A phenylalanine stood out on the helical surface of the WXG100 family type VII secretion target from Nocardia, at a spot where two helices of a 90-residue minibinder closed around its ring. Every structure and outcome described here was computed, and none was measured at the bench.

Target sequence: MVDRVEVDPDQLERASVVTQELSDSVQGVGDRLRSRLEGLEDESNGQPWGDDTFGSKFVNGEDNNGYGTSKPNLLDGVDGISGTFNSFAVGQRDAVNELRSMDEQF

Starting binder: DLEEYQKIVEEILEHAEDQVKALLKMAEAAKNSEKLKEIVRAMAEELNPLAEIINKILDEFPSDESEEAYKRVEKILDVLRLIYRILDNN

Predicted complex (target, then binder):
């Protein structure tokens, strides 16, 4: 009797909607940034930093913490976060469907 | 579950904190190039909506750690403001 009271399928469904919206918002950040950086790089034939000392510091930083590492870390990190939210939202929706299917049996 | 949202918030915060540190150094390296400044600006500007997403998670799914997380977001925004000042001042 009381062992299922902690899970409200309507509340869980609302959480899944918010979680999916968060996933979509994070994906939007990644998509926009990827497009903006591609455009900026294309304006300079893929190498806006050049080959001088400042360009080398921009790309490499002091300890591999420049653009060459930061760009893929940010883009891959955003993709990973978006995927995590999406997986969470899908799992919540699946749980909602299971809970509602059990109610139909009663 | 609140615990899973807390883990996601921590992951985003750690990522954003690392990114703003890298962006500070990139901003200094970019000071003599308007093209490099635009790249750093684009990266910094997209961290603003990530900070808003964190705050939305904290608003929708509050926890014992929410107050500390809000403070970390504010520190990230402070560093972003510093990045913008570097980019604008040469």
């Amino acid at each position: 009797m009381v062992d299922r009271v902690e899970v409200d399928p309507d509340q869980l469904e609302r959480a899944s909607v918010v979680t999916q919206e968060l996933s979509d918002s994070v994906q939007g950040v990644g998509d926009r940034l990827r497009s903006r950086l591609e455009g900026l790089e294309d304006e300079s034939n893929g190498q806006p930093w050049g080959d001088d000392t400042f360009g080398s510091k921009f790309v490499n930083g002091e300890d591999n913490n420049g653009y060459g590492t930061s760009k893929p870390n940010l883009l891959d990190g955003v993709d990973g976060i978006s995927g995590t939210f999406n997986s969470f939202a899908v799992g919540q929706r699946d749980a909602v469907n299971e809970l509602r299917s059990m109610d139909e049996q009663f | 579950d609140l615990e899973e949202y807390q883990k996601i918030v921590e992951e985003i915060l750690e990522h954003a904190e690392d990114q703003v540190k890298a962006l500070l150094k990139m901003a200094e390296a970019a000071k003599n190039s308007e093209k490099l400044k635009e790249i750093v600006r684009a990266m910094a500007e997209e961290l603003n909506p990530l900070a808003e997403i964190i705050n939305k998670i904290l608003d929708e799914f509050p926890s014992d750690e929410s107050e500390e997380a809000y403070k970390r977001v504010e520190k990230i925004l402070d560093v972003l403001r510093l990045i913008y000042r570097i980019l604008d001042n040469n």

That ring, the target's Phe58, formed a hydrophobic patch with Pro48, Trp49 and Tyr67. The binder's first helix ran toward it from the target's Phe88 and Phe85, passing Ile81, Leu74 and Ser70. The second helix ran back along the target's Arg36, Arg32, Val29 and Leu22. Each candidate was made from the best design so far, the incumbent, and compared with it.

The first candidate was Y5L/K35E. The binder's Tyr5 lay against the target's Phe88 and hydrogen bonded to Thr19 and Gln92, while Lys35, at the opposite end of the interface, formed a salt bridge with the target's Glu43. The pair ranked worse and was dropped. Leucine only grazed Phe85 and Phe88, and the salt bridge was gone. Either the shorter side chain or the reversed charge could have been responsible.

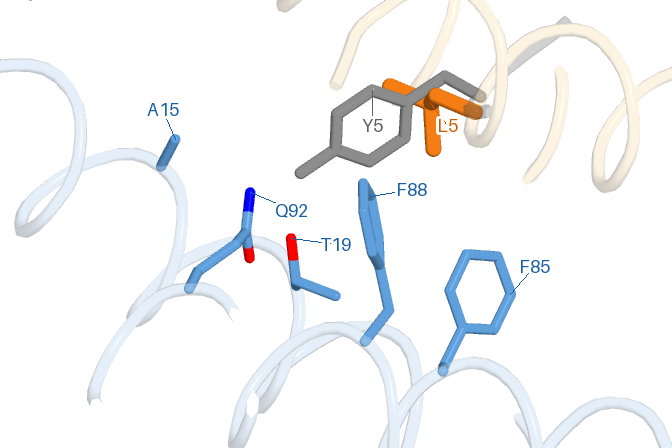
Y5L beside the target's Thr19, Phe85, Phe88 and Gln92, with the old side chain gray, the new one orange and target residues blue. Here and below, any dashes link polar atoms that lie close in one sampled model; the text counts only contacts that most of the models share.

D1T/I53V changed the binder's first residue, which brushed the target's Phe88, and a second-helix isoleucine resting on the target's Ser25 and Val26. It was predicted to diminish binding, so the starting design stayed. Thr1 remained peripheral, while Val53 kept Val26 and exchanged Ser25 for Leu22 and Phe85. Farther off, the binder's Gln19 lost a hydrogen bond to the target's Ser70. These shifts offered no clear cause.

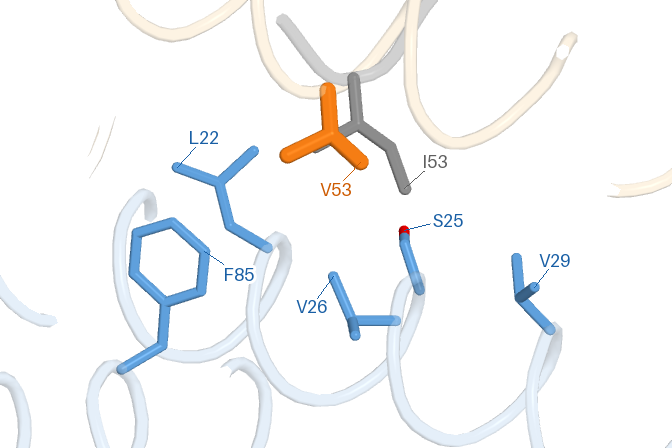
I53V among the target's Leu22, Ser25, Val26 and Phe85.

M26Q/M43T replaced a methionine on each helix. Met26 lay against the target's Phe58, Gly66 and Tyr67, and Met43 against Leu37, Tyr67 and Ser70. This candidate ranked better and became the incumbent. Gln26 preserved the methionine's packing and added hydrogen bonds to the target's Ser70 and the backbone of Asn65. The small Thr43 made only light contact, and the binder's Leu47 now reached the target's Leu74. Glutamine plausibly suited a spot where aromatic rings bordered polar groups, although neither mutation was tested alone.

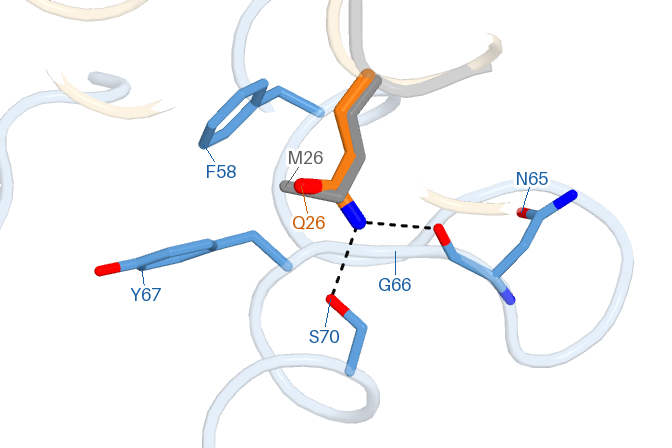
M26Q with the target's Phe58, Asn65, Tyr67 and Ser70.

In E11L/F61Y, the original Glu11 skimmed the target's Ile81, and Phe61, in the loop after the second helix, sat on the target's Ala15 and Val18. The ranking hardly moved, and the incumbent held. Leu11 found no lasting partner, and Tyr61 touched Ala15, Val18 and Thr19 only lightly. The leucine's hydrophobic surface apparently went unused.

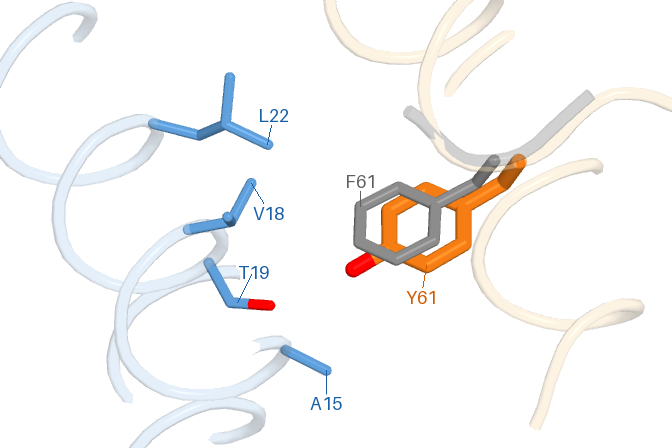
F61Y near the target's Ala15, Val18 and Thr19.

I8L altered a first-helix residue nestled against the target's Thr84 and Phe85. It was predicted to be harmless, but brought no gain and was not kept. Leucine met the same partners, suggesting that this surface accepted either branching pattern in a hydrocarbon of that size.

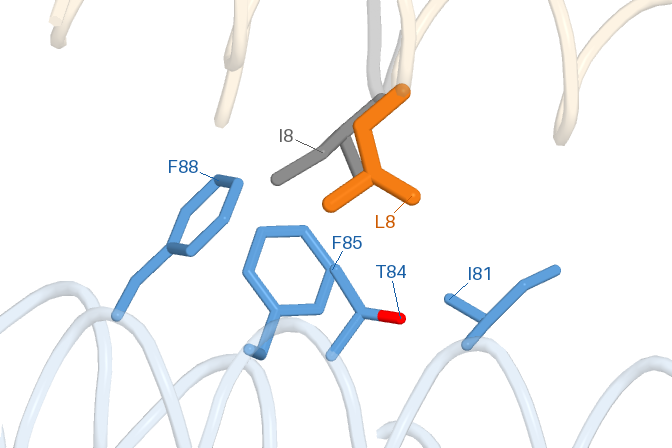
I8L facing the target's Ile81, Thr84, Phe85 and Phe88.

K31I fell at the end of the first helix, where lysine had no persistent contact with the target. The candidate ranked far worse and was discarded. The binder could no longer be placed on the target with confidence. No direct contact explained this; perhaps a β-branched hydrophobic residue disturbed the helix end and the turn that followed.

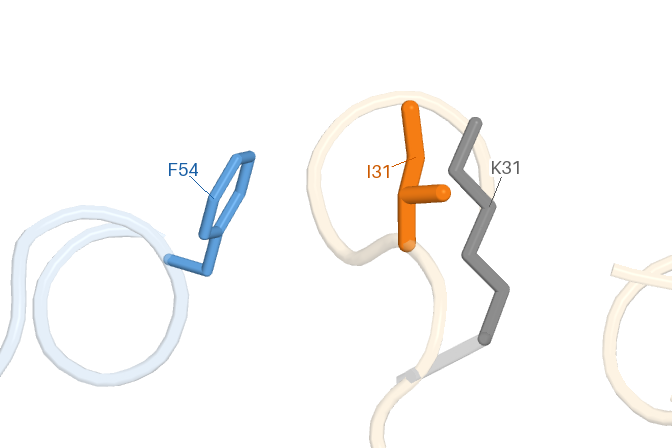
K31I shown with the target's Phe54.

N32V/I57Y combined a change in that turn, where Asn32 grazed the target's Phe54, with one in the second helix, where Ile57 leaned on the target's Leu22 and Phe85. Predicted binding diminished sharply, and both were set aside. Val32 made no steady contact. Tyr57 kept the isoleucine's partners, but the binder's Tyr5 and Gln19 lost hydrogen bonds to the target. The larger ring may have wedged the first helix away, or valine may have fitted the turn poorly.

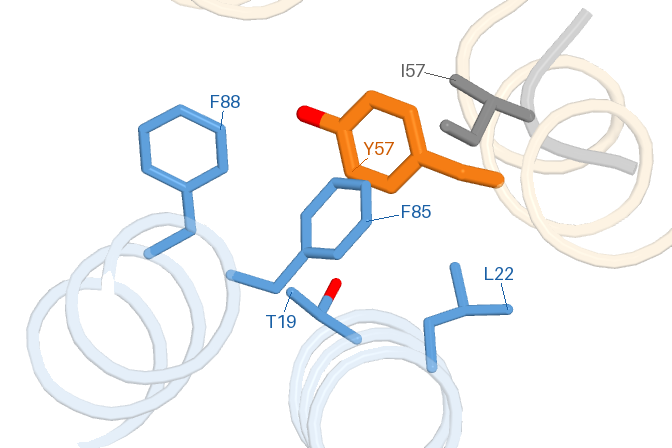
I57Y amid the target's Thr19, Leu22, Phe85 and Phe88.

Next came A29V/L47G. The binder's Ala29 sat against the target's Lys57 and Phe58, and Leu47 against the target's Leu74. The combination was predicted to be very harmful and was rejected. No reliable arrangement of the complex emerged. Valine might have crowded Phe58, while glycine removed a hydrophobic side chain and probably weakened the second helix, but their effects could not be separated.

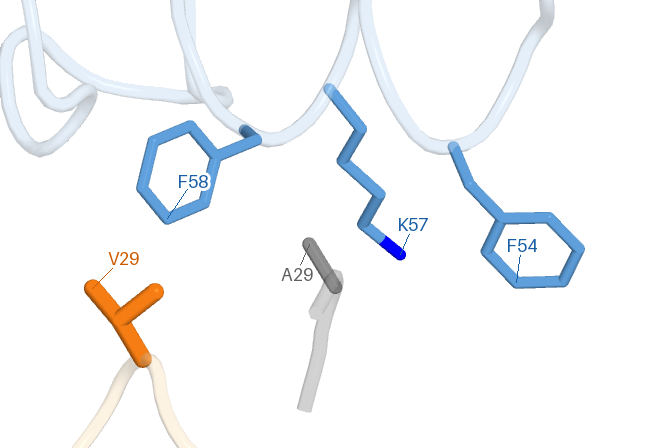
A29V, laid onto the earlier design's pose, with the target's Phe54, Lys57 and Phe58.

E60D shortened a side chain at the end of the second helix that rested on the target's Val18. It ranked level with the incumbent, which stayed. Aspartate retained both the charge and the contact, so the extra methylene seemed dispensable.

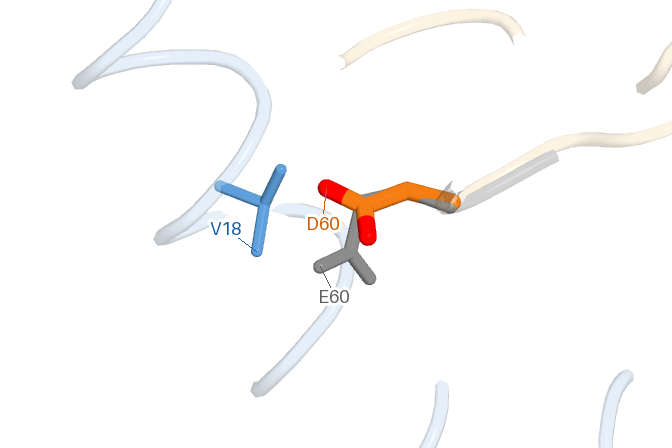
E60D next to the target's Val18.

I12V/K56M involved both helices. Ile12 lay on the target's Ile81 and Phe85, and Lys56 paired with the target's Glu21 while touching Leu22. The candidate ranked much worse and went no further. The binder shifted on the target: Val12 met Gly77 and Ile81 but missed Phe85, Met56 had no stable partner, and Tyr5 lost its hydrogen bonds. Reduced bulk, the missing salt bridge, or both may have let this end slip.

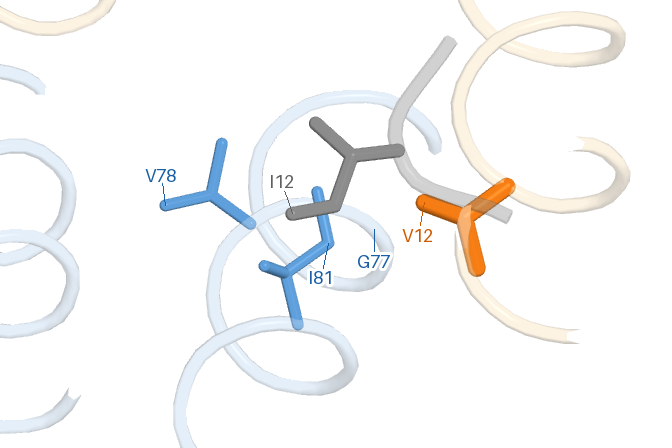
I12V, with the old binder laid onto the new pose, beside the target's Gly77, Val78 and Ile81.

E60L returned to the glutamate lying against the target's Val18. Predicted binding was essentially unchanged, and the mutation was not adopted. Leucine made only glancing contact with the valine. Together with the aspartate result, this suggested an edge position of little consequence.

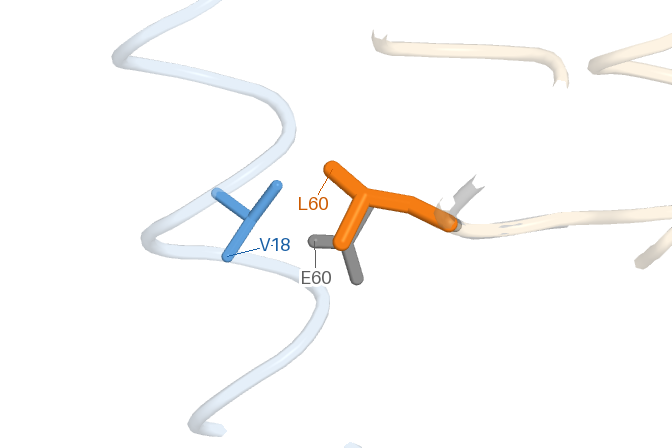
E60L alongside the target's Val18.

Y5L/F61H replaced two aromatic residues at the same end of the binder. Tyr5 engaged the target's Thr19, Gln92, Phe85 and Phe88, and Phe61 covered Ala15 and Val18. The pair was predicted to diminish binding greatly, leaving the incumbent in place. No trustworthy pose remained to inspect. Y5L had now appeared in two losing candidates, which made it suspect, though each time it had a companion.

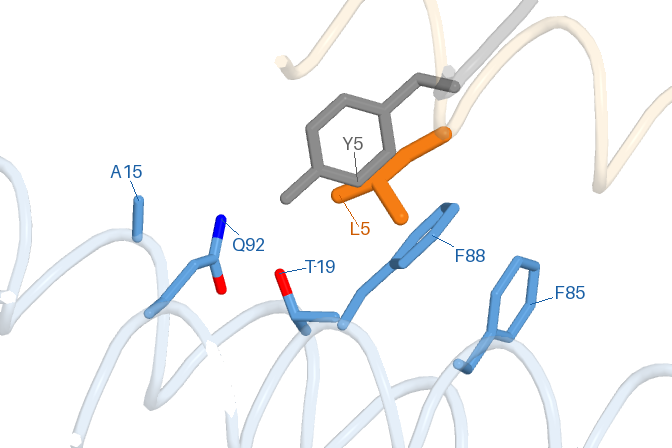
Y5L with the target's Ala15, Thr19, Phe85, Phe88 and Gln92.

Q19I/A22S lay midway along the first helix. Gln19 touched the target's Ser70 and Leu74 and hydrogen bonded to the Ser70 backbone, while Ala22 met the target's Asn65. The candidate ranked about the same and was not retained. Ile19 kept the packing without the hydrogen bond. Ser22 bonded to the Asn65 backbone as Gln26 let go of it, and the binder's Lys25 regained a salt bridge with the target's Glu62. Gains and losses may simply have cancelled.

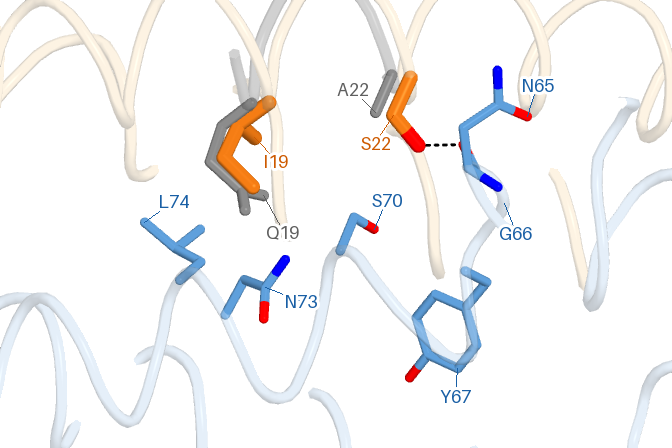
Q19I/A22S opposite the target's Asn65, Ser70 and Leu74.

In E4D/N32F, the original Glu4 rested on the target's Phe88, and Asn32 lightly met the target's Phe54. This was predicted to be strongly harmful and was abandoned. Neither new residue held a contact. The binder's Tyr5 left Phe88 and its hydrogen-bond partners for the target's Ile81, as though the first helix had slid. The shorter acid could have loosened its tip, or losing asparagine could have distorted the turn.

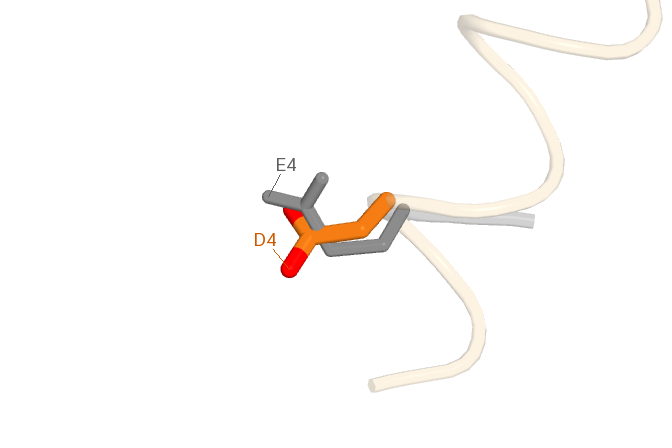
E4D, with the old binder laid onto the new pose and no target residue close enough to draw.

H15L changed a first-helix histidine that, in the incumbent, only skimmed the target's Asn73, Gly77 and Ile81. It was predicted to boost binding and was carried forward. Leu15 settled against the target's Leu74 and Gly77, and the binder's Leu50 gained contact with the target's Val78. Glycine leaves a hollow on a helix surface, and leucine probably filled this largely nonpolar one better than the polar imidazole had. Here the credit belonged to a single mutation.

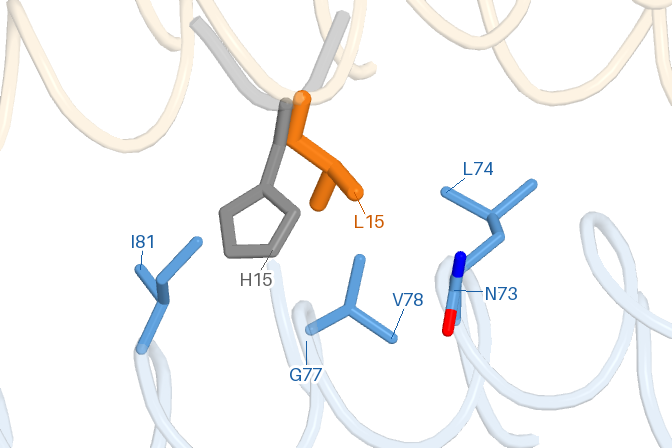
H15L over the target's Asn73, Leu74, Gly77 and Ile81.

K35R exchanged the lysine near the start of the second helix, which lay along the target's Leu40 and Pro48 and paired with Glu43. The ranking was much the same, so lysine stayed. Arginine kept Pro48 but traded the salt bridge for hydrogen bonds to the backbone of the target's Leu40 and Asp42, apparently an even exchange.

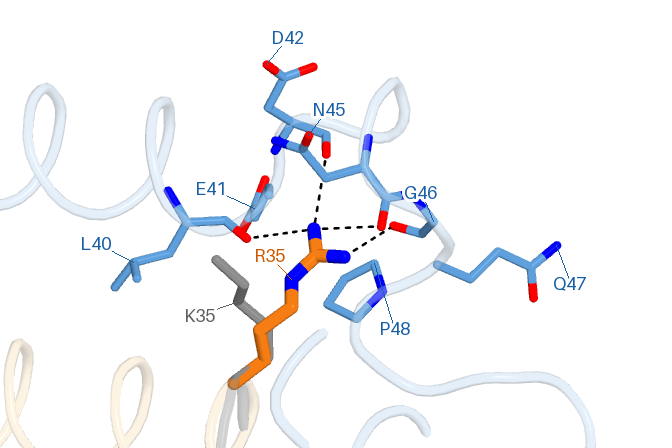
K35R near the target's Leu40, Asp42 and Pro48.

E46L concerned the middle of the second helix, where glutamate formed salt bridges with the target's Arg32 and Arg36 and touched Leu33. It ranked worse and was dropped. Leucine lay against Val29, Arg32 and Leu33, but could not pair with either positive charge. The added hydrophobic contact seemed too little to repay that loss.

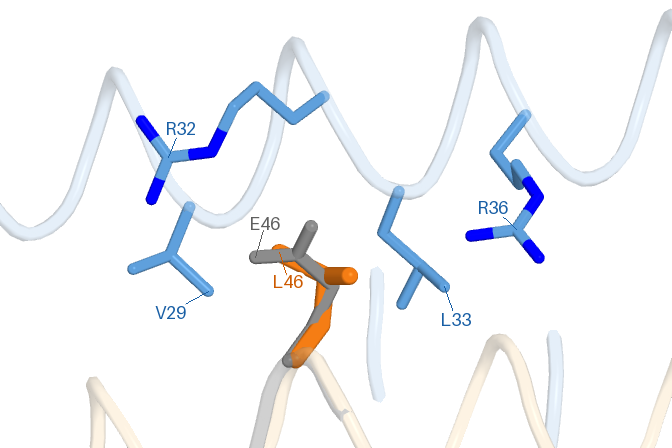
E46L facing the target's Val29, Arg32, Leu33 and Arg36.

I8L was then tried in the incumbent carrying Leu15, where Ile8 contacted the target's Thr84, Phe85 and Phe88. Again it was predicted to be harmless and was left out. Leucine preserved those contacts, supporting the view that the two isomers were interchangeable here.

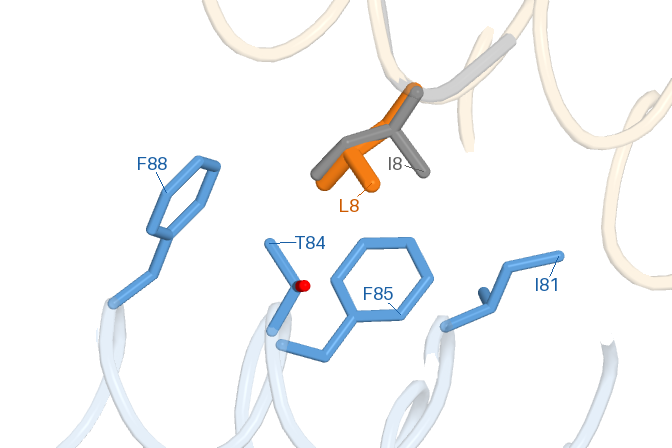
I8L against the target's Thr84, Phe85 and Phe88.

Y5M/I12M placed two methionines in the first helix. Tyr5 had hydrogen bonded to the target's Thr19 and Gln92 while lying on Phe85 and Phe88, and Ile12 had rested on Ile81. The candidate ranked on a par with the incumbent and did not replace it. Met5 kept both phenylalanines without the hydrogen bonds, and Met12 kept Ile81. Reaching those rings, which Leu5 had scarcely done, may therefore have mattered more than tyrosine's hydroxyl.

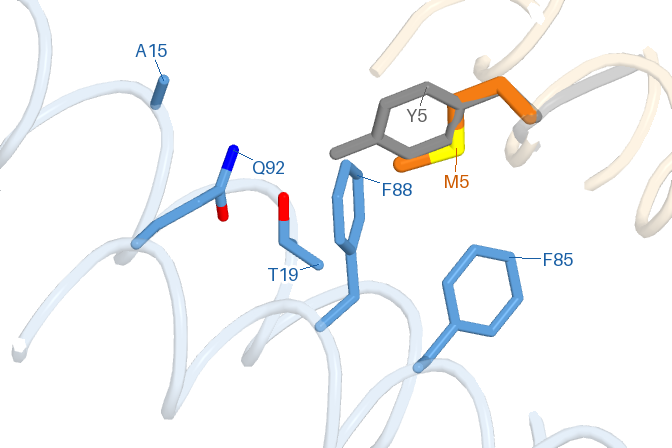
Y5M among the target's Thr19, Phe85, Phe88 and Gln92.

The best design overall carried M26Q/M43T/H15L. It ranked far better than the starting binder, and its interface was predicted with confidence.

Final binder: DLEEYQKIVEEILELAEDQVKALLKQAEAAKNSEKLKEIVRATAEELNPLAEIINKILDEFPSDESEEAYKRVEKILDVLRLIYRILDNN

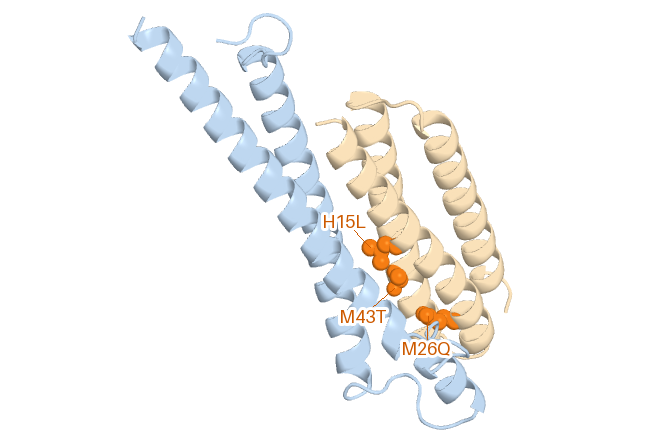
The whole final complex, with the target pale blue, the binder pale orange and side chains that differ from the start as orange spheres.

The predictions favored a long hydrophobic face bordered by matched polar groups. On the binder's first helix, that meant tyrosine or methionine at position 5 to reach the target's Phe85 and Phe88, isoleucine or leucine at 8, isoleucine or methionine at 12, and leucine at 15 over the target's Gly77. The binder's Ala29, Ala30, Leu36, Ile39 and Val40 enclosed the target's Phe58. Beside them, a glutamine at 26 that both packed and hydrogen bonded was favored in combination with threonine at 43. On the second helix, the preference was for glutamate at 46 opposite the target's arginines, with either lysine or arginine at 35, while position 60 tolerated each replacement tried.

The clearest changes to avoid were leucine at binder position 46 and isoleucine at 31, the latter despite lying outside the contact surface. Evidence from paired mutations also argued, less firmly, against replacing the binder's Asn32 or Lys56, reversing the charge at 35, enlarging Ala29 or Ile57, and shortening the side chains at 4, 5, 12, 47 or 53.